The binder covers a surface near the N-terminus of an anti-anti-sigma factor from Catenuloplanes. The patch comprises a strand in which charged and hydrophobic residues alternate, the loop that follows it, and a helix rich in small and aliphatic side chains.

Target sequence: MEIEIRDRFDQHTIAGVADVLDGAQAIRPHRLVLDLAGCTTIDASAVDLLLATHRRVWHDGGRLILRRPSCRVHRLLALAHIADVIEVELAAEPAVAVSGRAGPDGETQ

Starting minibinder, 91 residues: GPVFAEILDVILDELELPRRPDSITIYLERNGARTTIRLRYDRRGEVADIRIIYDPAAAGEDALEVFSNNVRVSLSPASRRRLERLLRRLA

The two are predicted to dock like this:
Amino acid sequence: MEIEIRDRFDQHTIAGVADVLDGAQAIRPHRLVLDLAGCTTIDASAVDLLLATHRRVWHDGGRLILRRPSCRVHRLLALAHIADVIEVELAAEPAVAVSGRAGPDGETQ
Amino acid sequence: GPVFAEILDVILDELELPRRPDSITIYLERNGARTTIRLRYDRRGEVADIRIIYDPAAAGEDALEVFSNNVRVSLSPASRRRLERLLRRLA
């Protein structure tokens, strides 16, 4: 399940986002994906909701995944230690998908 | 919450899609009074790309349109009325 947030993810929008996340987890997806590509900012209310959602999804046997945070939002998530608990998938950059950029020369998984 | 959960229940039931997908993606866009919800349902590699477009200013059946894989879905009258009520509460 992937939910995109446009604009702010903060105390002013939190109730609507919470309703959508709760509804999405009710169908018990193995992966619930929150798409942050349109998200410009997060605050402590958003962090609390993400952690609460993570715990609920985990209890149901699924995983919450955060996808495509902007550079700024990604730094905010890191400062709140979200990446230590919740998987973050970064945007697929054209350079990663295009030969000659990606995976720099020394990298092998 | 209960509003979006019920919207999903109606949509999955109408399209005969089982619960517990491998993944489902939700994009929600509000533009004025118009609400667009895009769902990408994936279960065992079977993908349903669902769009729900609610425009309370439009008349009749144009107020609510549902597409699955770019094909318009014929909603039962009961499902249409229920979805319209739920989408008004969500918006």

All structures were modelled, and the effects on binding are estimates from those models that no experiment has tested. Every replacement was in the binder, and each mutant was built on the best design so far and compared with it.

## Mutant 1: positions 24 and 26

Compared with the starting design, the binder carrying Ile24→Phe and Ile26→His showed a predicted loss of affinity. Two branched aliphatic side chains in its first strand became rings. Neither design could be placed reliably on the target, so contacts could not explain the loss.

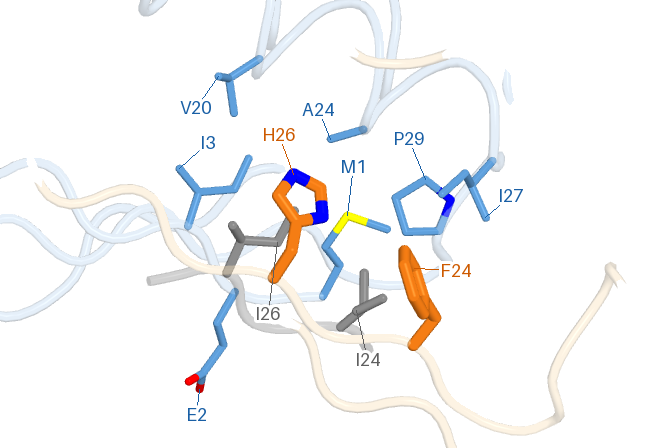
Ile24→Phe and Ile26→His near target Met1, Ile3, Val20 and Ile27, with old side chains gray, new ones orange and target residues blue. Throughout, dashed lines are the polar contacts of just the one model drawn; some don't hold up in repeat predictions, and the text doesn't count them.

## Mutant 2: positions 23 and 28

Ser23→Pro with Leu28→Met appeared to impair modelled binding. Both lay in the first strand, and the pose remained uncertain. Proline lacks the backbone NH used in strand pairing, a possible cost that was not separated from the methionine's effect.

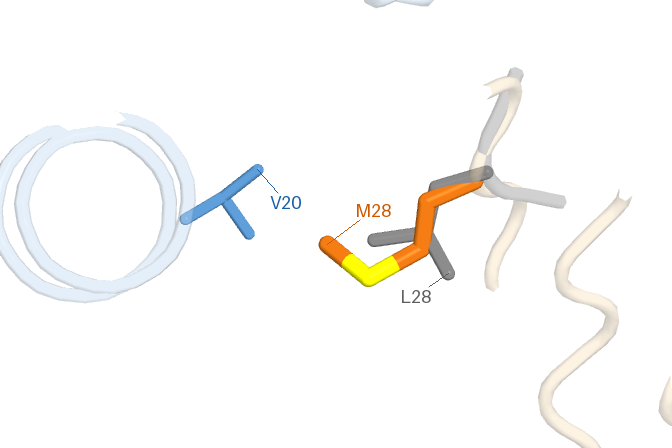
Leu28→Met beside target Val20.

## Mutant 3: position 28

The binder with Leu28→Lys was a weaker predicted hit than the starting design. No dependable pose emerged. Since lysine put a charge where the strand had been hydrophobic, the position may prefer a nonpolar side chain.

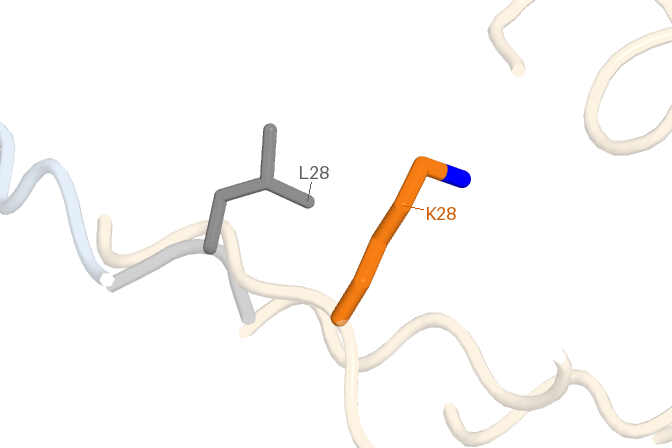
Leu28→Lys, with the old binder laid onto the new pose and no target residue near enough to draw.

## Mutant 4: positions 8 and 27

Following Leu8→Val and Tyr27→Leu, the binder was expected to bind less tightly. One replacement shortened a side chain in the first helix, and the other removed an aromatic ring from the first strand. With the placement still unresolved, neither could be tied to a lost contact.

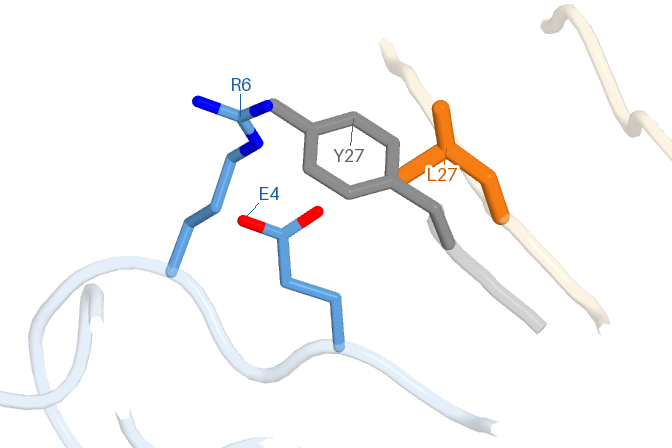
Tyr27→Leu near target Glu4 and Arg6.

## Mutant 5: position 24

Relative to the starting design, the binder carrying Ile24→Asn lost predicted affinity. There were again no trustworthy contacts to compare. Asparagine is polar and favors strands less than isoleucine does, and either property might have mattered.

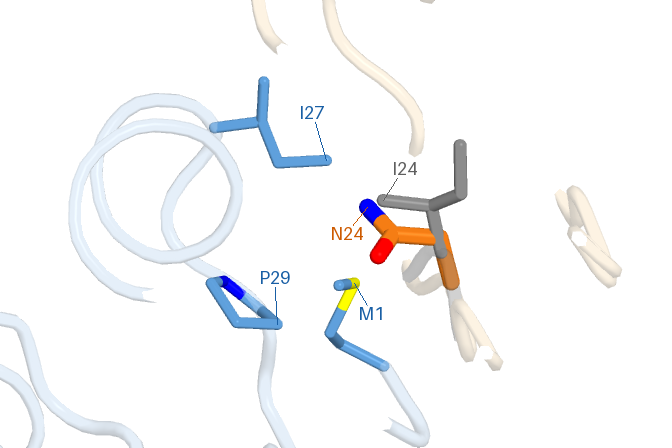
Ile24→Asn near target Met1, Ile27 and Pro29, with the old binder laid onto the new pose.

## Mutant 6: position 21

Pro21→Met appeared to weaken computed binding, and the pose stayed undefined. Proline restricts backbone motion, so its removal may have loosened the loop leading into the binder's first strand.

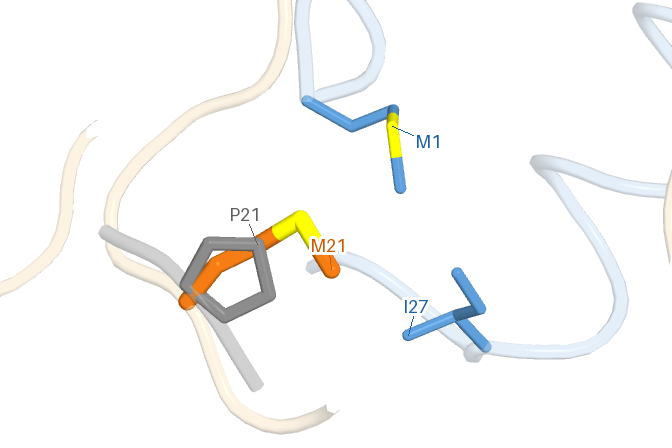
Pro21→Met near target Met1 and Ile27, with the old binder superposed on the new pose.

## Mutant 7: positions 26 and 28

The binder with Ile26→His and Leu28→Lys was predicted to be a weaker hit than the starting design. Two hydrophobic strand residues became polar, and no clear binding mode appeared. The lysine had been unfavorable alone, leaving the histidine's share unknown.

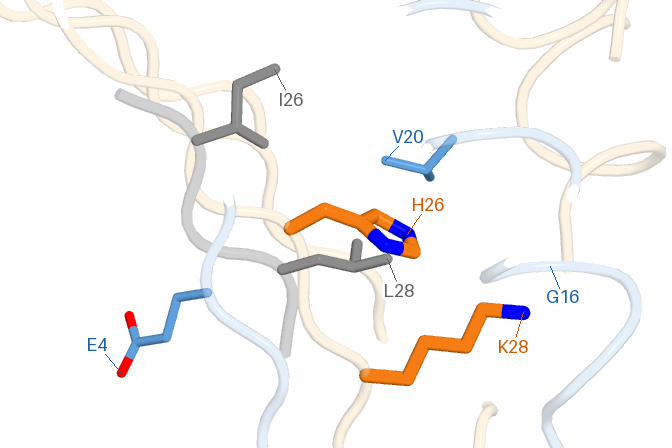
Ile26→His and Leu28→Lys near target Glu4, Gly16 and Val20, with the old binder laid onto the new pose.

## Mutant 8: positions 22 and 24

After Asp22→Asn and Ile24→Asn, the binder was expected to hold the target less tightly. Removing a negative charge at the start of the strand did not rescue asparagine at position 24. The pose was still unreliable, and the starting design remained the best so far.

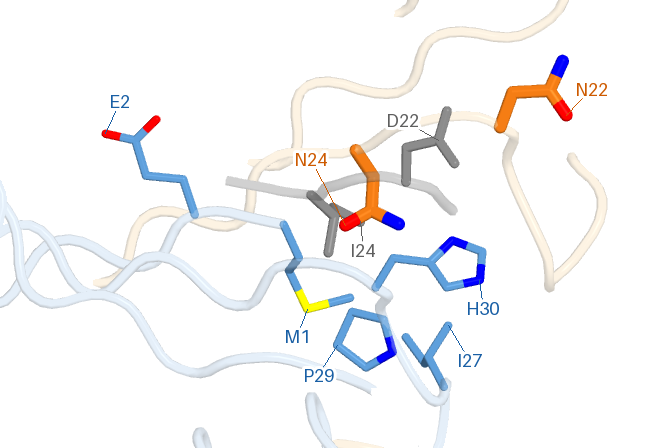
Asp22→Asn and Ile24→Asn near target Met1, Glu2, Pro29 and His30.

## Mutant 9: position 27

Compared with the starting design, the binder carrying Tyr27→Arg showed a predicted gain in affinity. The complex now had a defined pose, but the new arginine in the first strand sat close to target Arg68. Like charges should repel, so this contact did not explain the gain. Tyr27→Arg was carried forward.

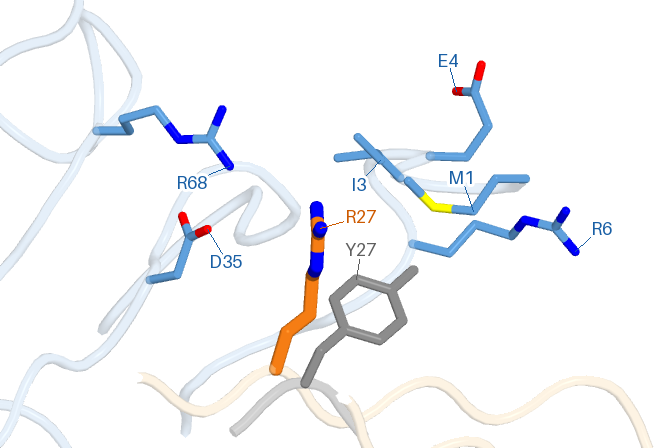
Tyr27→Arg among target Glu4, Arg6, Asp35 and Arg68.

## Mutant 10: positions 1 and 31

Gly1→Ser with Asn31→Lys appeared to have little effect on modelled binding. Binder Gly1 had formed a backbone hydrogen bond with target Asp19, whereas serine made no lasting contact. The loop lysine only grazed target Glu4 and Ile5, where asparagine had made no consistent contact. New packing of binder Pro2 on target Asp22 and binder Leu90 on target Asp19 may have offset the lost bond. Neither replacement was kept.

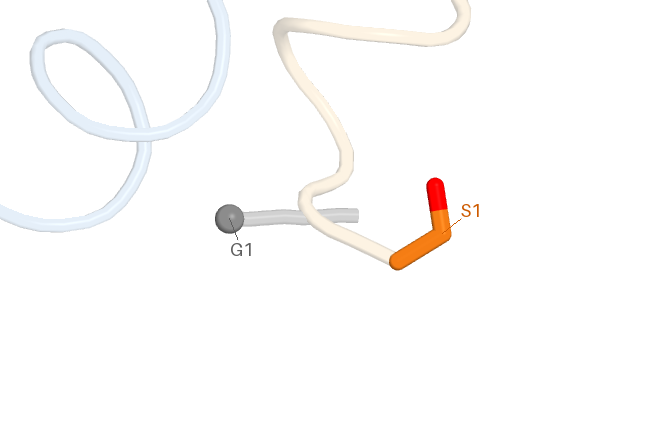
Gly1→Ser, with the old binder laid onto the new pose and no target residue within drawing range.

## Mutant 11: positions 8 and 21

The binder with Leu8→Ile and Pro21→Glu was a far weaker predicted hit than the best design so far. Binder Leu8 had rested against target Ala24 and Ile27. Binder Pro21 had touched target Ile27 and Pro29 and shared a backbone hydrogen bond with target His30. With both changed, the binder no longer had a reliable placement.

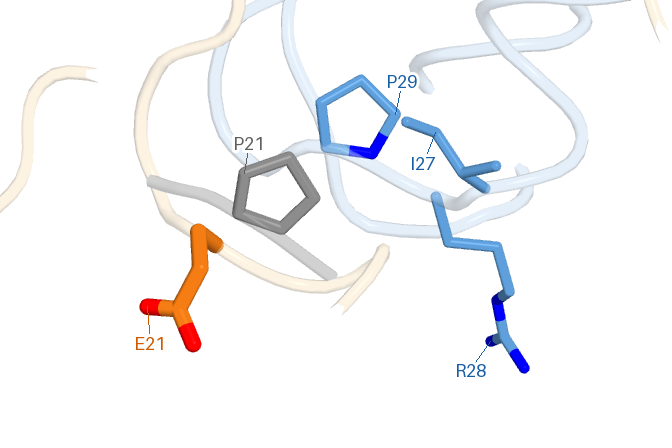
Pro21→Glu near target Ile27, Arg28 and Pro29, with the mutant laid onto the earlier pose.

## Mutant 12: positions 23 and 24

Following Ser23→Thr and Ile24→Ser, the binder was expected to bind much less tightly, and its pose became uncertain. Binder Ser23 had lain against target Arg31. Binder Ile24 had packed against target Pro29 and Leu32 while pairing with the backbone of target Arg31 and Val33. Losing that hydrophobic strand residue was a plausible cause, consistent with mutant 5, although the threonine could have contributed.

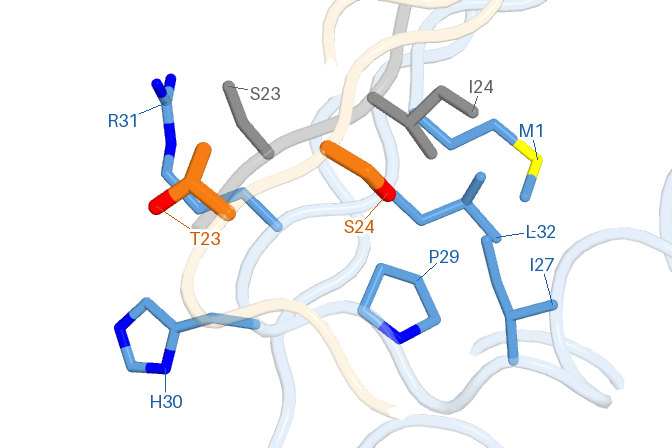
Ser23→Thr and Ile24→Ser near target Pro29, Arg31 and Leu32.

## Mutant 13: position 21

Against the best design so far, the binder carrying only Pro21→Glu showed a large predicted loss of affinity. This replacement sufficed to unsettle the pose, so mutant 11 said little about Leu8→Ile. Methionine had also fared poorly here, suggesting that proline's rigid ring helped shape the loop.

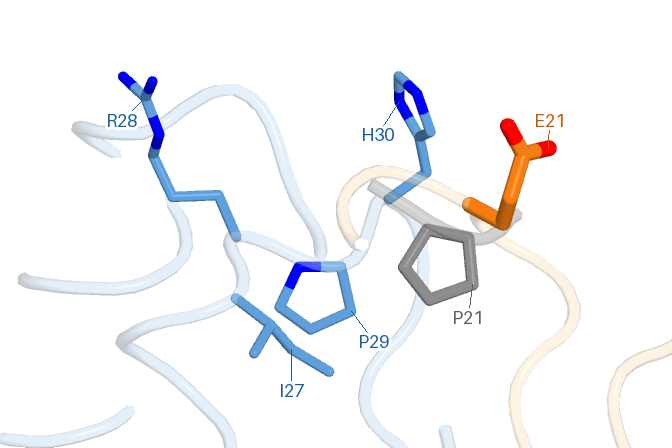
Pro21→Glu beside target Ile27, Arg28, Pro29 and His30.

## Mutant 14: positions 3 and 26

Val3→Ile with Ile26→Val appeared to improve modelled binding greatly. In the first helix, binder Val3 had only brushed target Asp19, whereas the larger isoleucine packed against it and hydrogen-bonded to it through the backbone. Binder position 26 gave up packing on target Val20, kept its backbone pairing with target Val33 and added pairing with target Asp35.

Elsewhere, binder Phe4 met target Ala24, binder Arg27 met target Ala37, and the backbone of binder Arg30 bonded to target Asp7. Helix and strand may have seated better together, but neither replacement was tested alone. Both were carried forward.

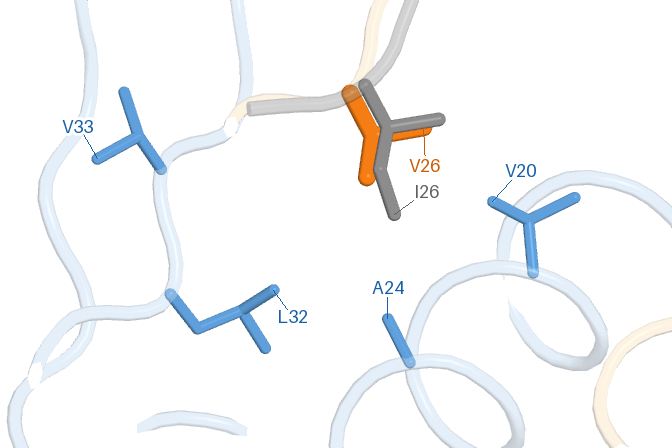
Ile26→Val among target Val20, Ala24, Leu32 and Val33.

## Mutant 15: position 25

The binder with Thr25→Ile was computed to be a far weaker hit than the best design so far. Either side chain packed against target Val33, and the losses lay elsewhere. Binder Ile3 lost its packing on target Asp19, binder Arg27 left target Ala37, and binder Arg30 lost its bond to target Asp7. The bulkier, nonpolar strand residue may have disturbed the wider fit.

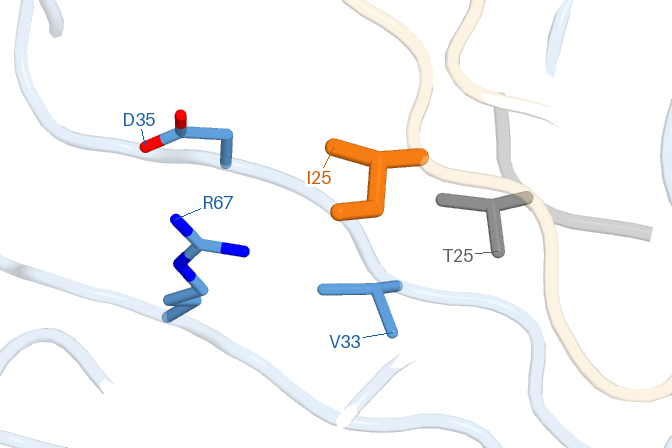
Thr25→Ile near target Val33, Asp35 and Arg67.

## Mutant 16: positions 23 and 25

With Ser23→Asp and Thr25→Ile, the binder was expected to bind far less tightly. Aspartate kept serine's packing against target Arg31 and added a salt bridge to it, while binder position 25 moved from target Val33 to target Glu2. Binder Leu8 lost its packing on target Ala24, as did binder Arg27 on target Asp35 and Ala37. The new charge pair evidently did not make up for the isoleucine.

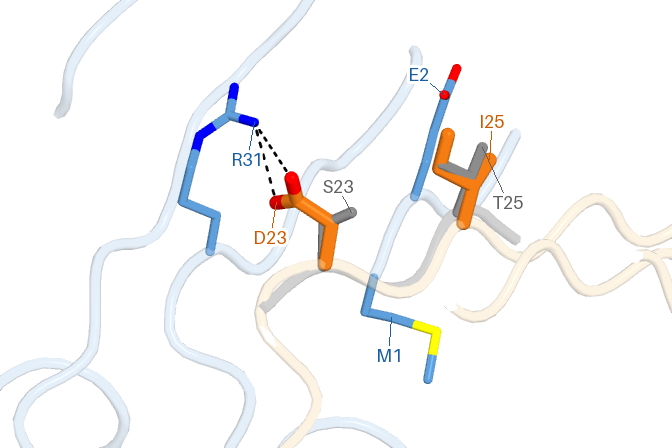
Ser23→Asp and Thr25→Ile near target Met1, Glu2 and Arg31, with the old binder laid onto the new pose.

## Mutant 17: positions 29 and 30

Compared with the best design so far, the binder carrying Glu29→Asn and Arg30→Asn lost predicted affinity. Both the glutamate's glancing contact with target Asp7 and the arginine's backbone bond to it disappeared. Binder Asn30 instead bonded to the backbone of target Arg6 and touched target Thr13.

The pose shifted, pairing binder Ile24 and Val26 with target Glu2 and Glu4. Meanwhile, binder Phe4 and Leu8 lost their packing on target Ala24, and Leu8 also left target Ile27. These helix losses may have outweighed the new strand bonds.

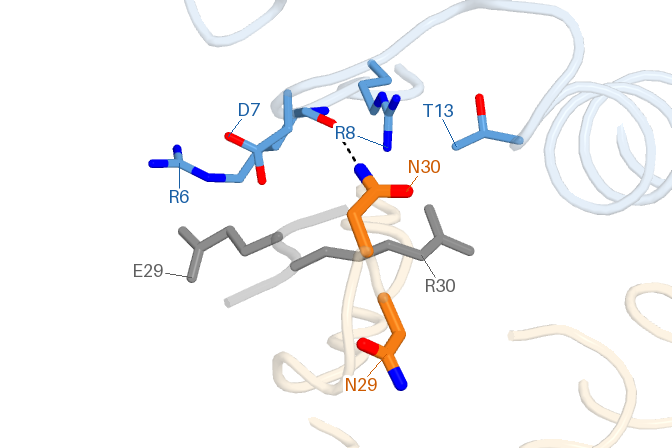
Glu29→Asn and Arg30→Asn near target Arg6, Asp7, Arg8 and Thr13, with the old binder laid onto the new pose.

## Mutant 18: position 5

Ala5→Leu appeared to impair modelled binding severely. The alanine, in the first helix, had lightly touched target Gly23 and Ala26, and with leucine no dependable pose remained. The larger side chain may not have fitted between the helices as this design arranged them.

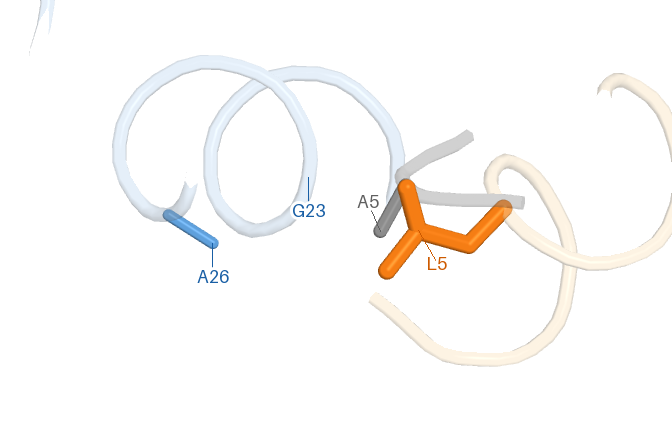
Ala5→Leu facing target Gly23 and Ala26.

## Mutant 19: positions 5 and 87

The binder with Ala5→Leu and Leu87→Phe was a far stronger predicted hit than the best design so far. In a shifted pose, binder Leu5 packed against target Gly23 and Ile27, replacing alanine's slight contacts. Binder Phe4 and Ile24 gained packing on target Met1, and the backbone of binder Gly1 bonded to target Asp22. In exchange, binder Phe4 and Leu8 left target Ala24, and Phe4 stopped packing on target Asp19.

Binder position 87, in the second helix, had no persistent target contact as either leucine or phenylalanine. Yet it was the only difference from mutant 18, so phenylalanine accounted for the reversal, perhaps by repacking the binder so that Leu5 could fit. It was never tested alone. Both replacements were kept.

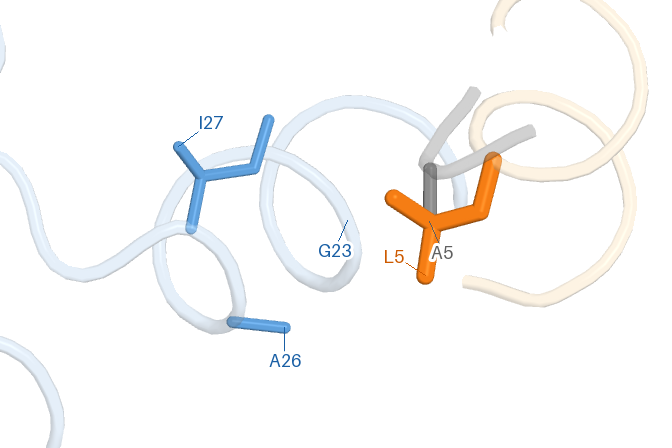
Ala5→Leu beside target Gly23, Ala26 and Ile27.

## What the target wants from a binder

Mutant 19 was the best design overall and was predicted to bind far better than the starting design. It carried Val3→Ile, Ala5→Leu, Ile26→Val, Tyr27→Arg and Leu87→Phe.

Final sequence: GPIFLEILDVILDELELPRRPDSITVRLERNGARTTIRLRYDRRGEVADIRIIYDPAAAGEDALEVFSNNVRVSLSPASRRRLERLFRRLA

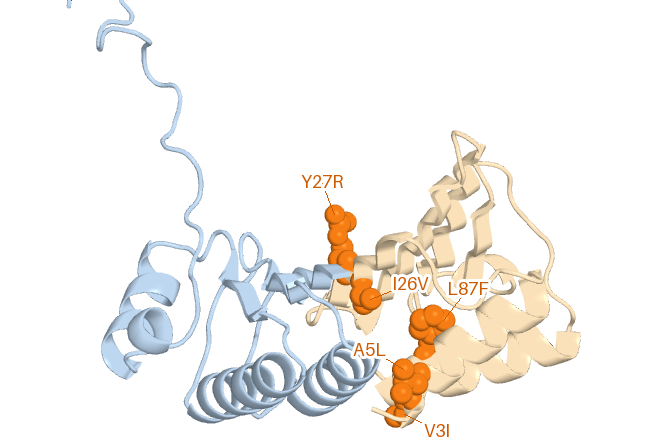
The final complex, with the target pale blue, the binder pale orange and side chains that differ from the start as orange spheres.

The predictions favored a binder strand paired with the target's first strand. In the confidently modelled final interface, binder Ile24, Val26 and Leu28 made backbone hydrogen bonds along target Glu2, Glu4 and Arg6. Aliphatic side chains suited these positions, with Ile24 covering target Met1 and Leu28 covering target Val17 and Val20. Binder Arg27 supplied a positive charge for a salt bridge with target Glu4, and binder Arg30 and Asn31 extended the hydrogen bonding to target Asp7.

They also favored hydrophobic residues against the target's helix. Binder Ile3, Phe4, Leu5 and Leu90 together covered target Asp19, Val20, Gly23 and Ile27, while the binder's N-terminal backbone bonded to target Asp19 and Asp22.

The predictions argued against replacing binder Pro21, and against a polar residue at binder position 24, isoleucine at 25 or lysine at 28, although all were tested before the final pose was adopted. Leucine at binder position 5 was favored only when accompanied by phenylalanine at 87.